Our target was the tRNA threonylcarbamoyladenosine biosynthesis protein TsaE from Robiginitomaculaceae.

The target's sequence: MQIVQLTTENDTLDLGSKLIKVLTKGDVLAITGDLGAGKTTLARGIIQAELGDIEVPSPTYTLVQIYDIKNFELWHCDMYRLENPKDAYELGLFDAFEDAICVIEWPEKLGSLLPKKIYKIDLKFNGNGRTAYLEGFKKDI

The starting nanobody, numbered sequentially along the chain: DVQLVESGGGLVQPGGSLRLSCAASESNFRYIPMAWYRQGPGEQRELVAVIRSDGSTRYADSVKGRFTISRDNAKNMVYLLMSNLRPEDTAVYYCNRKLGLPWGQGTQVTVSS

The predicted pose of the binder on its target:
Amino acid sequence: MQIVQLTTENDTLDLGSKLIKVLTKGDVLAITGDLGAGKTTLARGIIQAELGDIEVPSPTYTLVQIYDIKNFELWHCDMYRLENPKDAYELGLFDAFEDAICVIEWPEKLGSLLPKKIYKIDLKFNGNGRTAYLEGFKKDI
Amino acid sequence: DVQLVESGGGLVQPGGSLRLSCAASESNFRYIPMAWYRQGPGEQRELVAVIRSDGSTRYADSVKGRFTISRDNAKNMVYLLMSNLRPEDTAVYYCNRKLGLPWGQGTQVTVSS
């Protein structure tokens, strides 16, 4: 388990830019943390590292926003409004687990449907900043 | 907010052609895969074609070789050129992000002799 101090919002974005370098097709990144802990900021850092300074809102209403990156897709998922975990099947998320990079906010809403082999990041408040707890990575980020 | 406006539908004879258009209000349009779906009478909505931001495409087997999806990233437009139309292609056609909500009103295509 790696522990990373995130003093500023830029530190969270920068962590995202490092993460995308080690993620590839078939990888699932599960981001946990309370409301306001920086989950969307981390996802933004990941996506902006590939696509530049674009708007990256959390897809709270749509549940999923797909981005084209190079030769495969990145699925930015926000499961907060997911009412029944089985609805994730109808979204095609199980195929995406094999064919895309999936970046998932509120992954606990998926329950047992979440793959067993995932990268985990838990974001905790730490004063004015955040602490990230990284799990499942082979090397420190 | 995402808004999608489909147009170009109509009544056409079998073997005919139509070109559907979709205007999308999406600031990230050029980075997002777009798709056409259709829903026939009493049927579930089905995926017809997908176009990625780089222009690469995929088609449902039922339309492969007859339909062509395209996009104009400068105008936030998606198109579906439908050729050699069959009665089975009769449906309301919708465009959307590859996976998304909300849906537009769609555009009716009716293939009848």

All the structures and outcomes here were predicted by computer, and none was checked by experiment.

We began with S to L at position 53, in the binder's CDR2. This mutation sharply weakened predicted affinity for the target. S53 had rested against D68, on a strand of the target, and hydrogen-bonded to it through both backbone and side chain. With leucine, the binder could not be placed reliably. The likely problem was that a small hydroxyl group suited the acidic partner, while a bulky hydrocarbon had no hydrogen bond to offer. The starting design remained the incumbent.

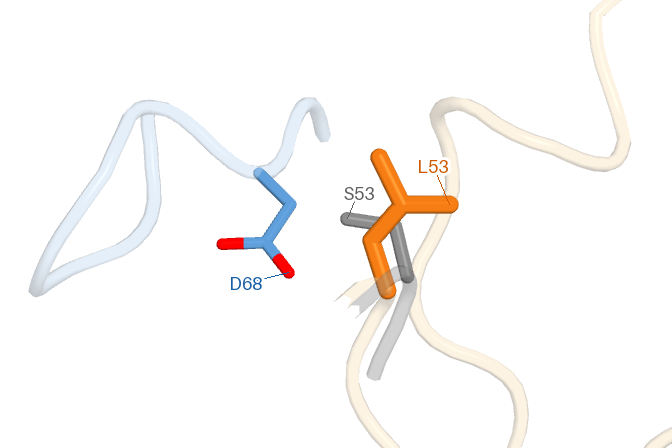
S to L at binder position 53 beside target D68, with the old side chain in gray, the new one in orange and the target in blue. In every panel, a dashed line is a polar contact in that particular model; a bond that most other predictions lack is treated as absent in the text.

As for round two, P to K at position 33 in CDR1, the binder ended up binding far worse in the prediction. P33 had lain against the target's I66, Y67 and D68, and the lysine variant had no convincing docked arrangement. A long, flexible, charged side chain was probably a poor substitute for a compact ring against that strand.

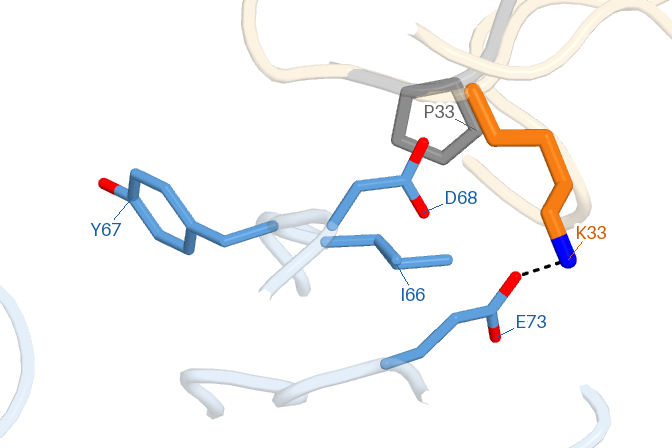
P to K at binder position 33, with target I66, Y67, D68 and E73.

In round three, I to W at position 32 in CDR1 left us with a much weaker predicted binder. I32 had leaned on the target's Q65. The variant's placement was too uncertain to read contacts from, but the large indole may have needed more room than this spot allowed.

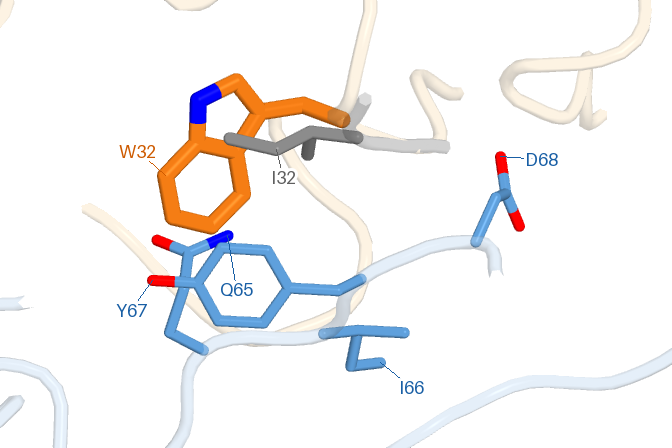
I to W at binder position 32, overlaid on the earlier pose, with target Q65 through D68.

Round four brought P to R at position 33, which greatly reduced predicted affinity. Proline's fit against target I66, Y67 and D68 gave way to a complex with no dependable geometry. Arginine, like lysine, was long and positively charged, and presumably fitted poorly for similar reasons.

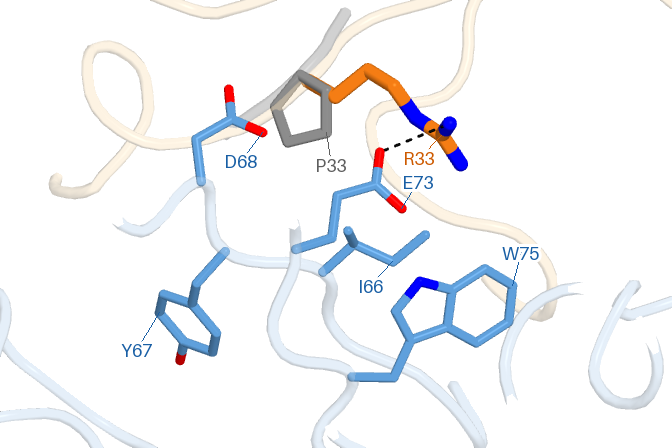
P to R at binder position 33, with target I66, Y67, D68, E73 and W75.

With the pair in round five, P to F at position 33 and S to H at position 53, the binder was predicted to bind far worse. Both original residues had touched the target's D68, and both replacements brought larger rings. Crowding was plausible, but with no trustworthy structure and two simultaneous mutations, this round could not apportion the blame.

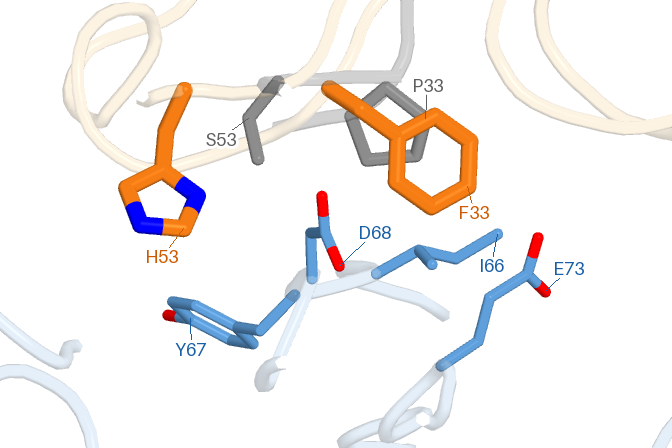
P to F at binder position 33 and S to H at 53, with target I66, Y67, D68 and E73.

Round six combined I to E at position 32 with R to S at position 97, in CDR3, and made the design a much weaker binder in the prediction. The target's Q65 had been packed against binder I32 and hydrogen-bonded to binder R97. The variant found no clear position on the target. Glutamate may have been unwelcome near the acidic target D68, or serine too short to reach Q65, but neither mutation was tested alone.

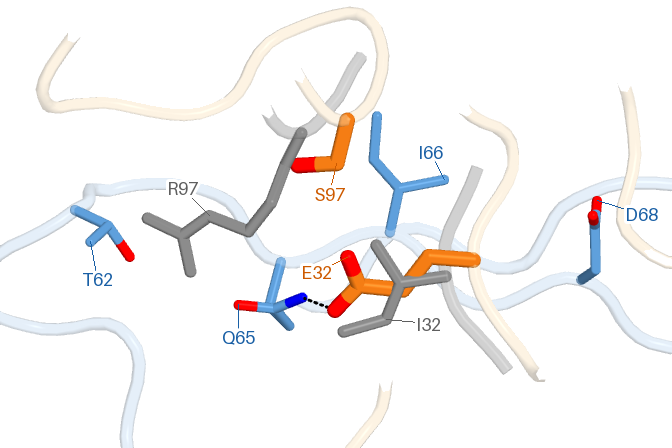
I to E at binder position 32 and R to S at 97, with target T62, Q65, I66 and D68.

Next came P to M at position 33, which cut predicted affinity severely. Nothing dependable replaced proline's contacts with target I66, Y67 and D68. Since methionine was neutral, positive charge alone could not account for the losses at this position, and proline's shape or rigidity looked more relevant.

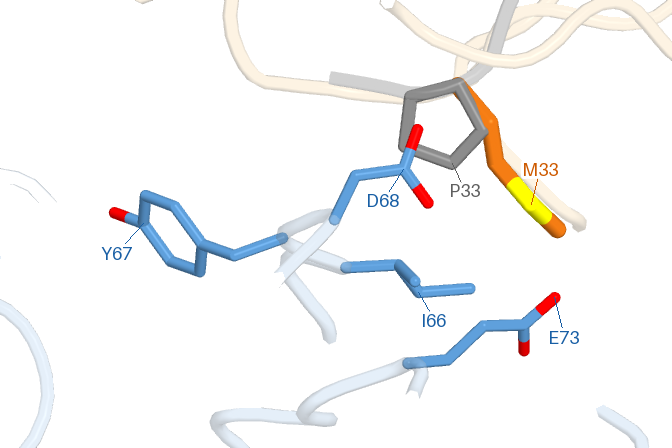
P to M at binder position 33, with target I66, Y67, D68 and E73.

As for I to L at position 32, in round eight, the binder was expected to bind about as well as before. Where isoleucine had met the target's Q65, leucine settled against Y67 on the same strand. A similarly sized aliphatic residue apparently traded one contact for another of similar value. The starting design was still the incumbent.

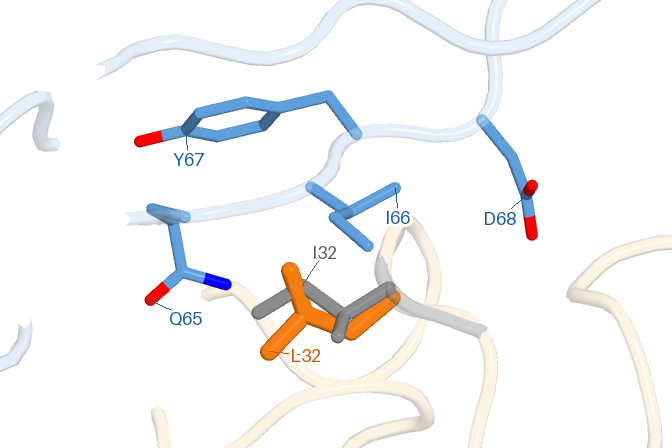
I to L at binder position 32, with target Q65 through D68.

Round nine paired N to V at position 28 in CDR1 with R to L at position 52 in CDR2, leaving a far weaker predicted binder. N28 had rested on target I54 and hydrogen-bonded to the backbone of E55. R52 had lain against target D68 and F72, forming a salt bridge with D68 and hydrogen bonds to the backbone of N71 and F72. The variant could not be docked with any certainty. Neither new side chain could make those polar bonds, though which loss mattered more stayed open.

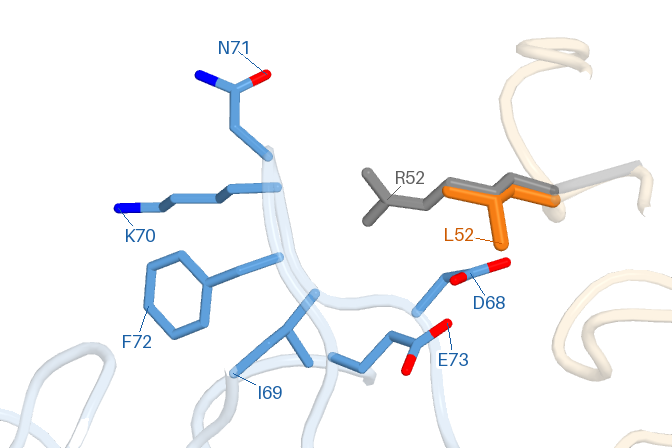
R to L at binder position 52, overlaid on the earlier pose, with target D68 through E73.

Round ten brought L to G at position 99 in CDR3, which improved predicted affinity. L99 had packed against the target's W75 and L91, whereas glycine only grazed V64, I66 and L91. The contacts did not explain the gain, since giving up hydrophobic packing would usually carry a cost. Perhaps the loop sat more comfortably without a side chain there. The G99 design became the incumbent.

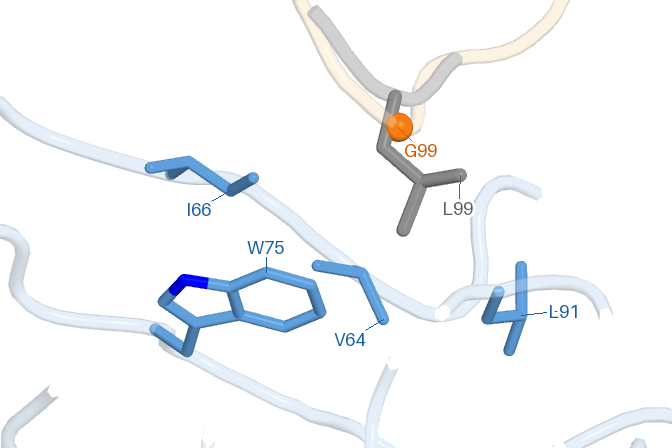
L to G at binder position 99, with target V64, I66, W75 and L91.

With S to K at position 27 in CDR1, in round eleven, predicted binding ended up about where it had been. Serine had scarcely reached the target's E55, while lysine lay against it and formed a salt bridge. On a target loop, such a charge pair might only have repaid the cost of shedding water and ordering a flexible side chain. The mutation was not carried forward.

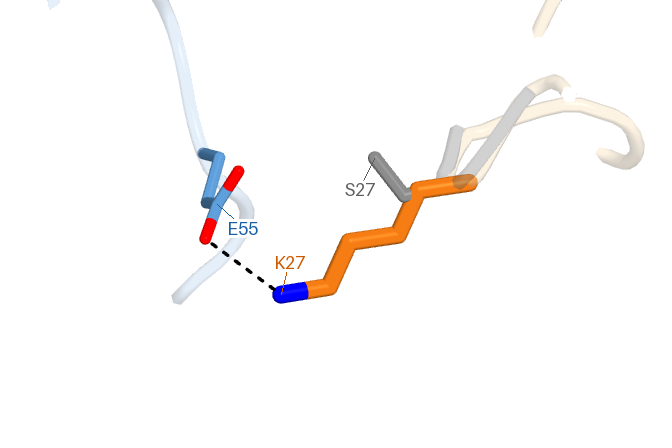
S to K at binder position 27, with target E55.

In round twelve, R to H at position 52 made the design a stronger predicted binder. In the incumbent, arginine had rested on target D68 and formed a salt bridge with it. Histidine hydrogen-bonded to D68 instead, and packed against both D68 and E73. The compact polar ring seemed to fit these acidic strand residues better, even without the salt bridge. H52 joined G99 in the new incumbent.

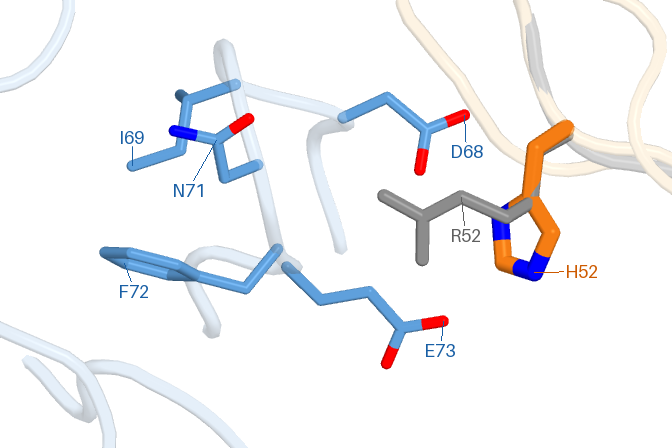
R to H at binder position 52, with target D68, I69, N71, F72 and E73.

Round thirteen combined Y to F at position 31 in CDR1 with L to G at position 101 in CDR3, and the pair raised predicted affinity. F31 did what tyrosine had done, packing against L51 on a target helix and I54 on a loop, and keeping a backbone-to-backbone hydrogen bond with D68. L101 had pressed on target T62, which glycine only brushed. Dropping the hydroxyl may have suited the hydrophobic patch, or a smaller residue may have eased CDR3, but the contacts did not settle the matter. Both mutations entered the incumbent.

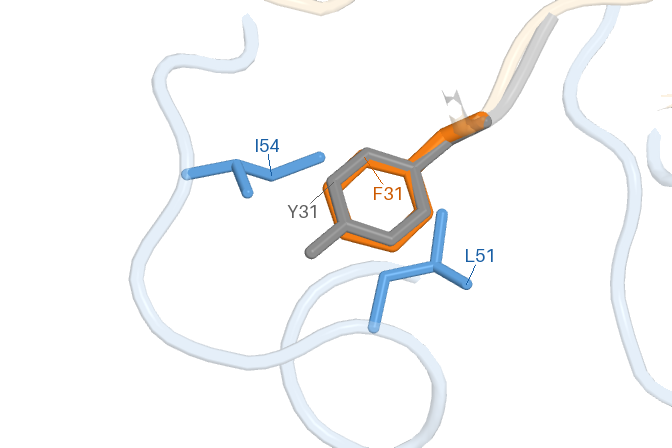
Y to F at binder position 31, with target L51 and I54.

As for H to I at position 52, in round fourteen, the binder came out binding far worse than the incumbent in the prediction. Histidine had hydrogen-bonded to target D68 and lain against D68 and E73, while isoleucine gave no credible complex. Together with the earlier leucine-containing pair, this suggested that the acidic patch needed a polar partner. H52 stayed.

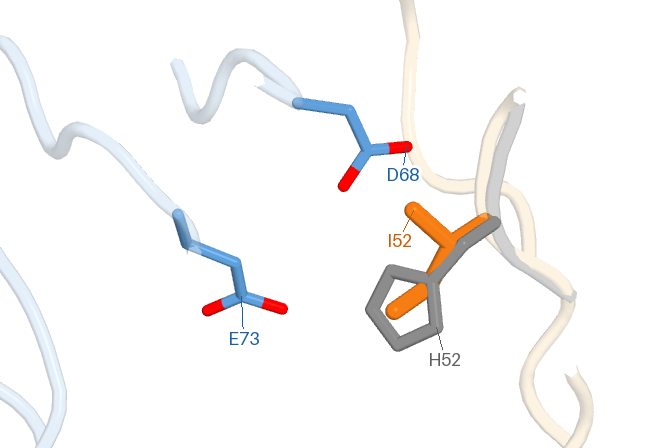
H to I at binder position 52, overlaid on the earlier pose, with target D68 and E73.

In round fifteen, P to F at position 33, now on its own, produced a much weaker predicted binder. Proline had still been nestled against target I66, Y67 and D68, and with phenylalanine the binding mode was unresolved. In this background the aromatic ring did harm without any change at position 53, possibly through its bulk or the loss of proline's backbone restraint.

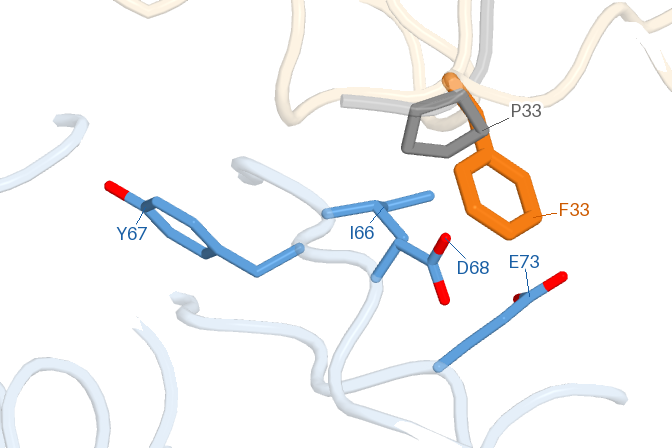
P to F at binder position 33, with target I66, Y67, D68 and E73.

Round sixteen brought P to V at position 102 in CDR3, which lowered predicted affinity steeply. P102 had made only glancing contact with target T62, yet the valine variant could not be positioned reliably. So slight a contact did not explain the loss, and proline may instead have been holding CDR3 in shape. The incumbent stood.

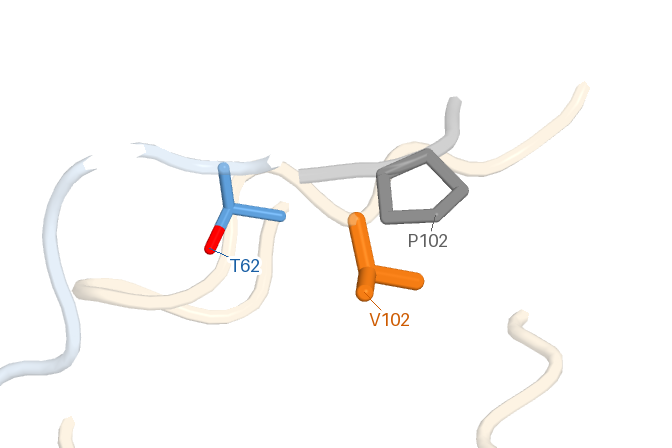
P to V at binder position 102, overlaid on the earlier pose, with target T62.

With G to D at position 99, in round seventeen, the binder was predicted to bind worse, so glycine stayed. In the incumbent, G99 had just skimmed target I66, whereas aspartate packed against V64, Q65 and I66. Placing a charge beside valine and isoleucine probably carried a cost. But since glycine had also outdone the uncharged leucine, small size or backbone freedom was the more general explanation.

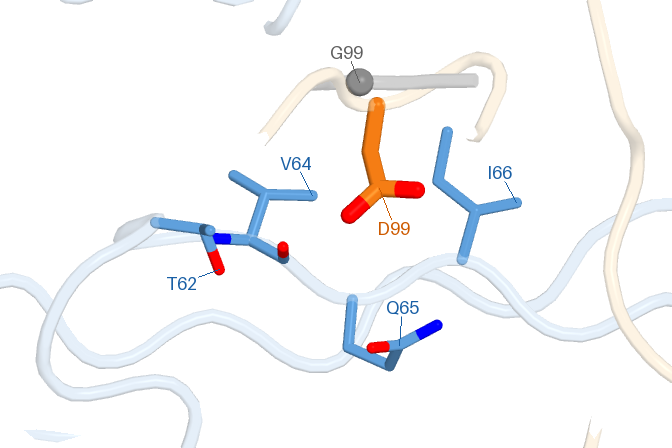
G to D at binder position 99, with target T62, V64, Q65 and I66.

In round eighteen, P to G at position 33 left the design a far weaker binder in the prediction, and was not kept. Without the ring that had lain on target I66, Y67 and D68, no well-defined complex emerged. Excess bulk could not be the cause with glycine, so the reading that fitted every replacement was that proline supplied both a close fit and a constrained backbone.

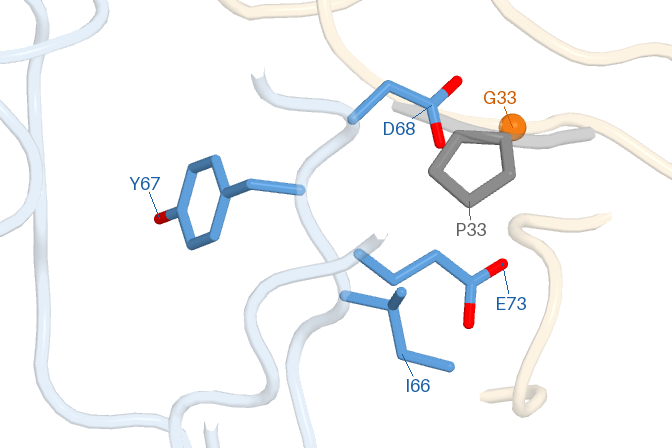
P to G at binder position 33, with target I66, Y67, D68 and E73.

The best design overall was therefore the incumbent from round thirteen, carrying Y to F at position 31, R to H at position 52, and L to G at positions 99 and 101. It was predicted to bind far better than the starting nanobody, and its interface was modelled with confidence.

Its sequence: DVQLVESGGGLVQPGGSLRLSCAASESNFRFIPMAWYRQGPGEQRELVAVIHSDGSTRYADSVKGRFTISRDNAKNMVYLLMSNLRPEDTAVYYCNRKGGGPWGQGTQVTVSS

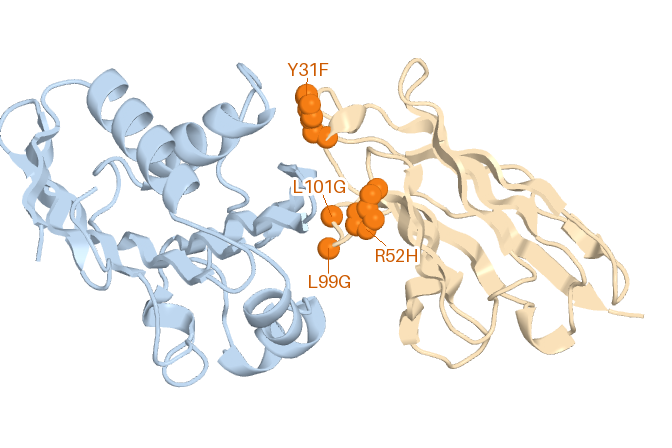
The whole final complex, with the target in pale blue, the binder in pale orange and the side chains that differ from the start as orange spheres.

So what did this target want from a binder? The predictions favored a close fit along the target strand from Q65 to D68. That meant proline at binder position 33, and hydrogen-bonding partners for target D68: a small serine at 53 and a polar residue at 52, where histidine outdid arginine. In CDR1, an aromatic ring at 31 covered target L51 and I54 while its backbone bonded to D68, and position 32 accepted either isoleucine or leucine.

The modelled interface also included binder N28 against target I54 and the E55 backbone, binder R97 hydrogen-bonded to target Q65, and binder K98 lying on target I66 and forming a salt bridge with E73. These looked worth keeping, although N28 and R97 were changed only in pairs and K98 was never varied. Further along CDR3, the predictions favored glycine at 99 and proline at 102, with glycine at 101 supported only in company with F31.

What the predictions disfavored was replacing either proline, putting aliphatic side chains at 52 or 53 opposite target D68, placing tryptophan at 32, or filling position 99 with leucine or aspartate. Added contact was an unreliable guide: a new salt bridge from position 27 left predicted binding about the same, while removing the side chain at 99 improved it.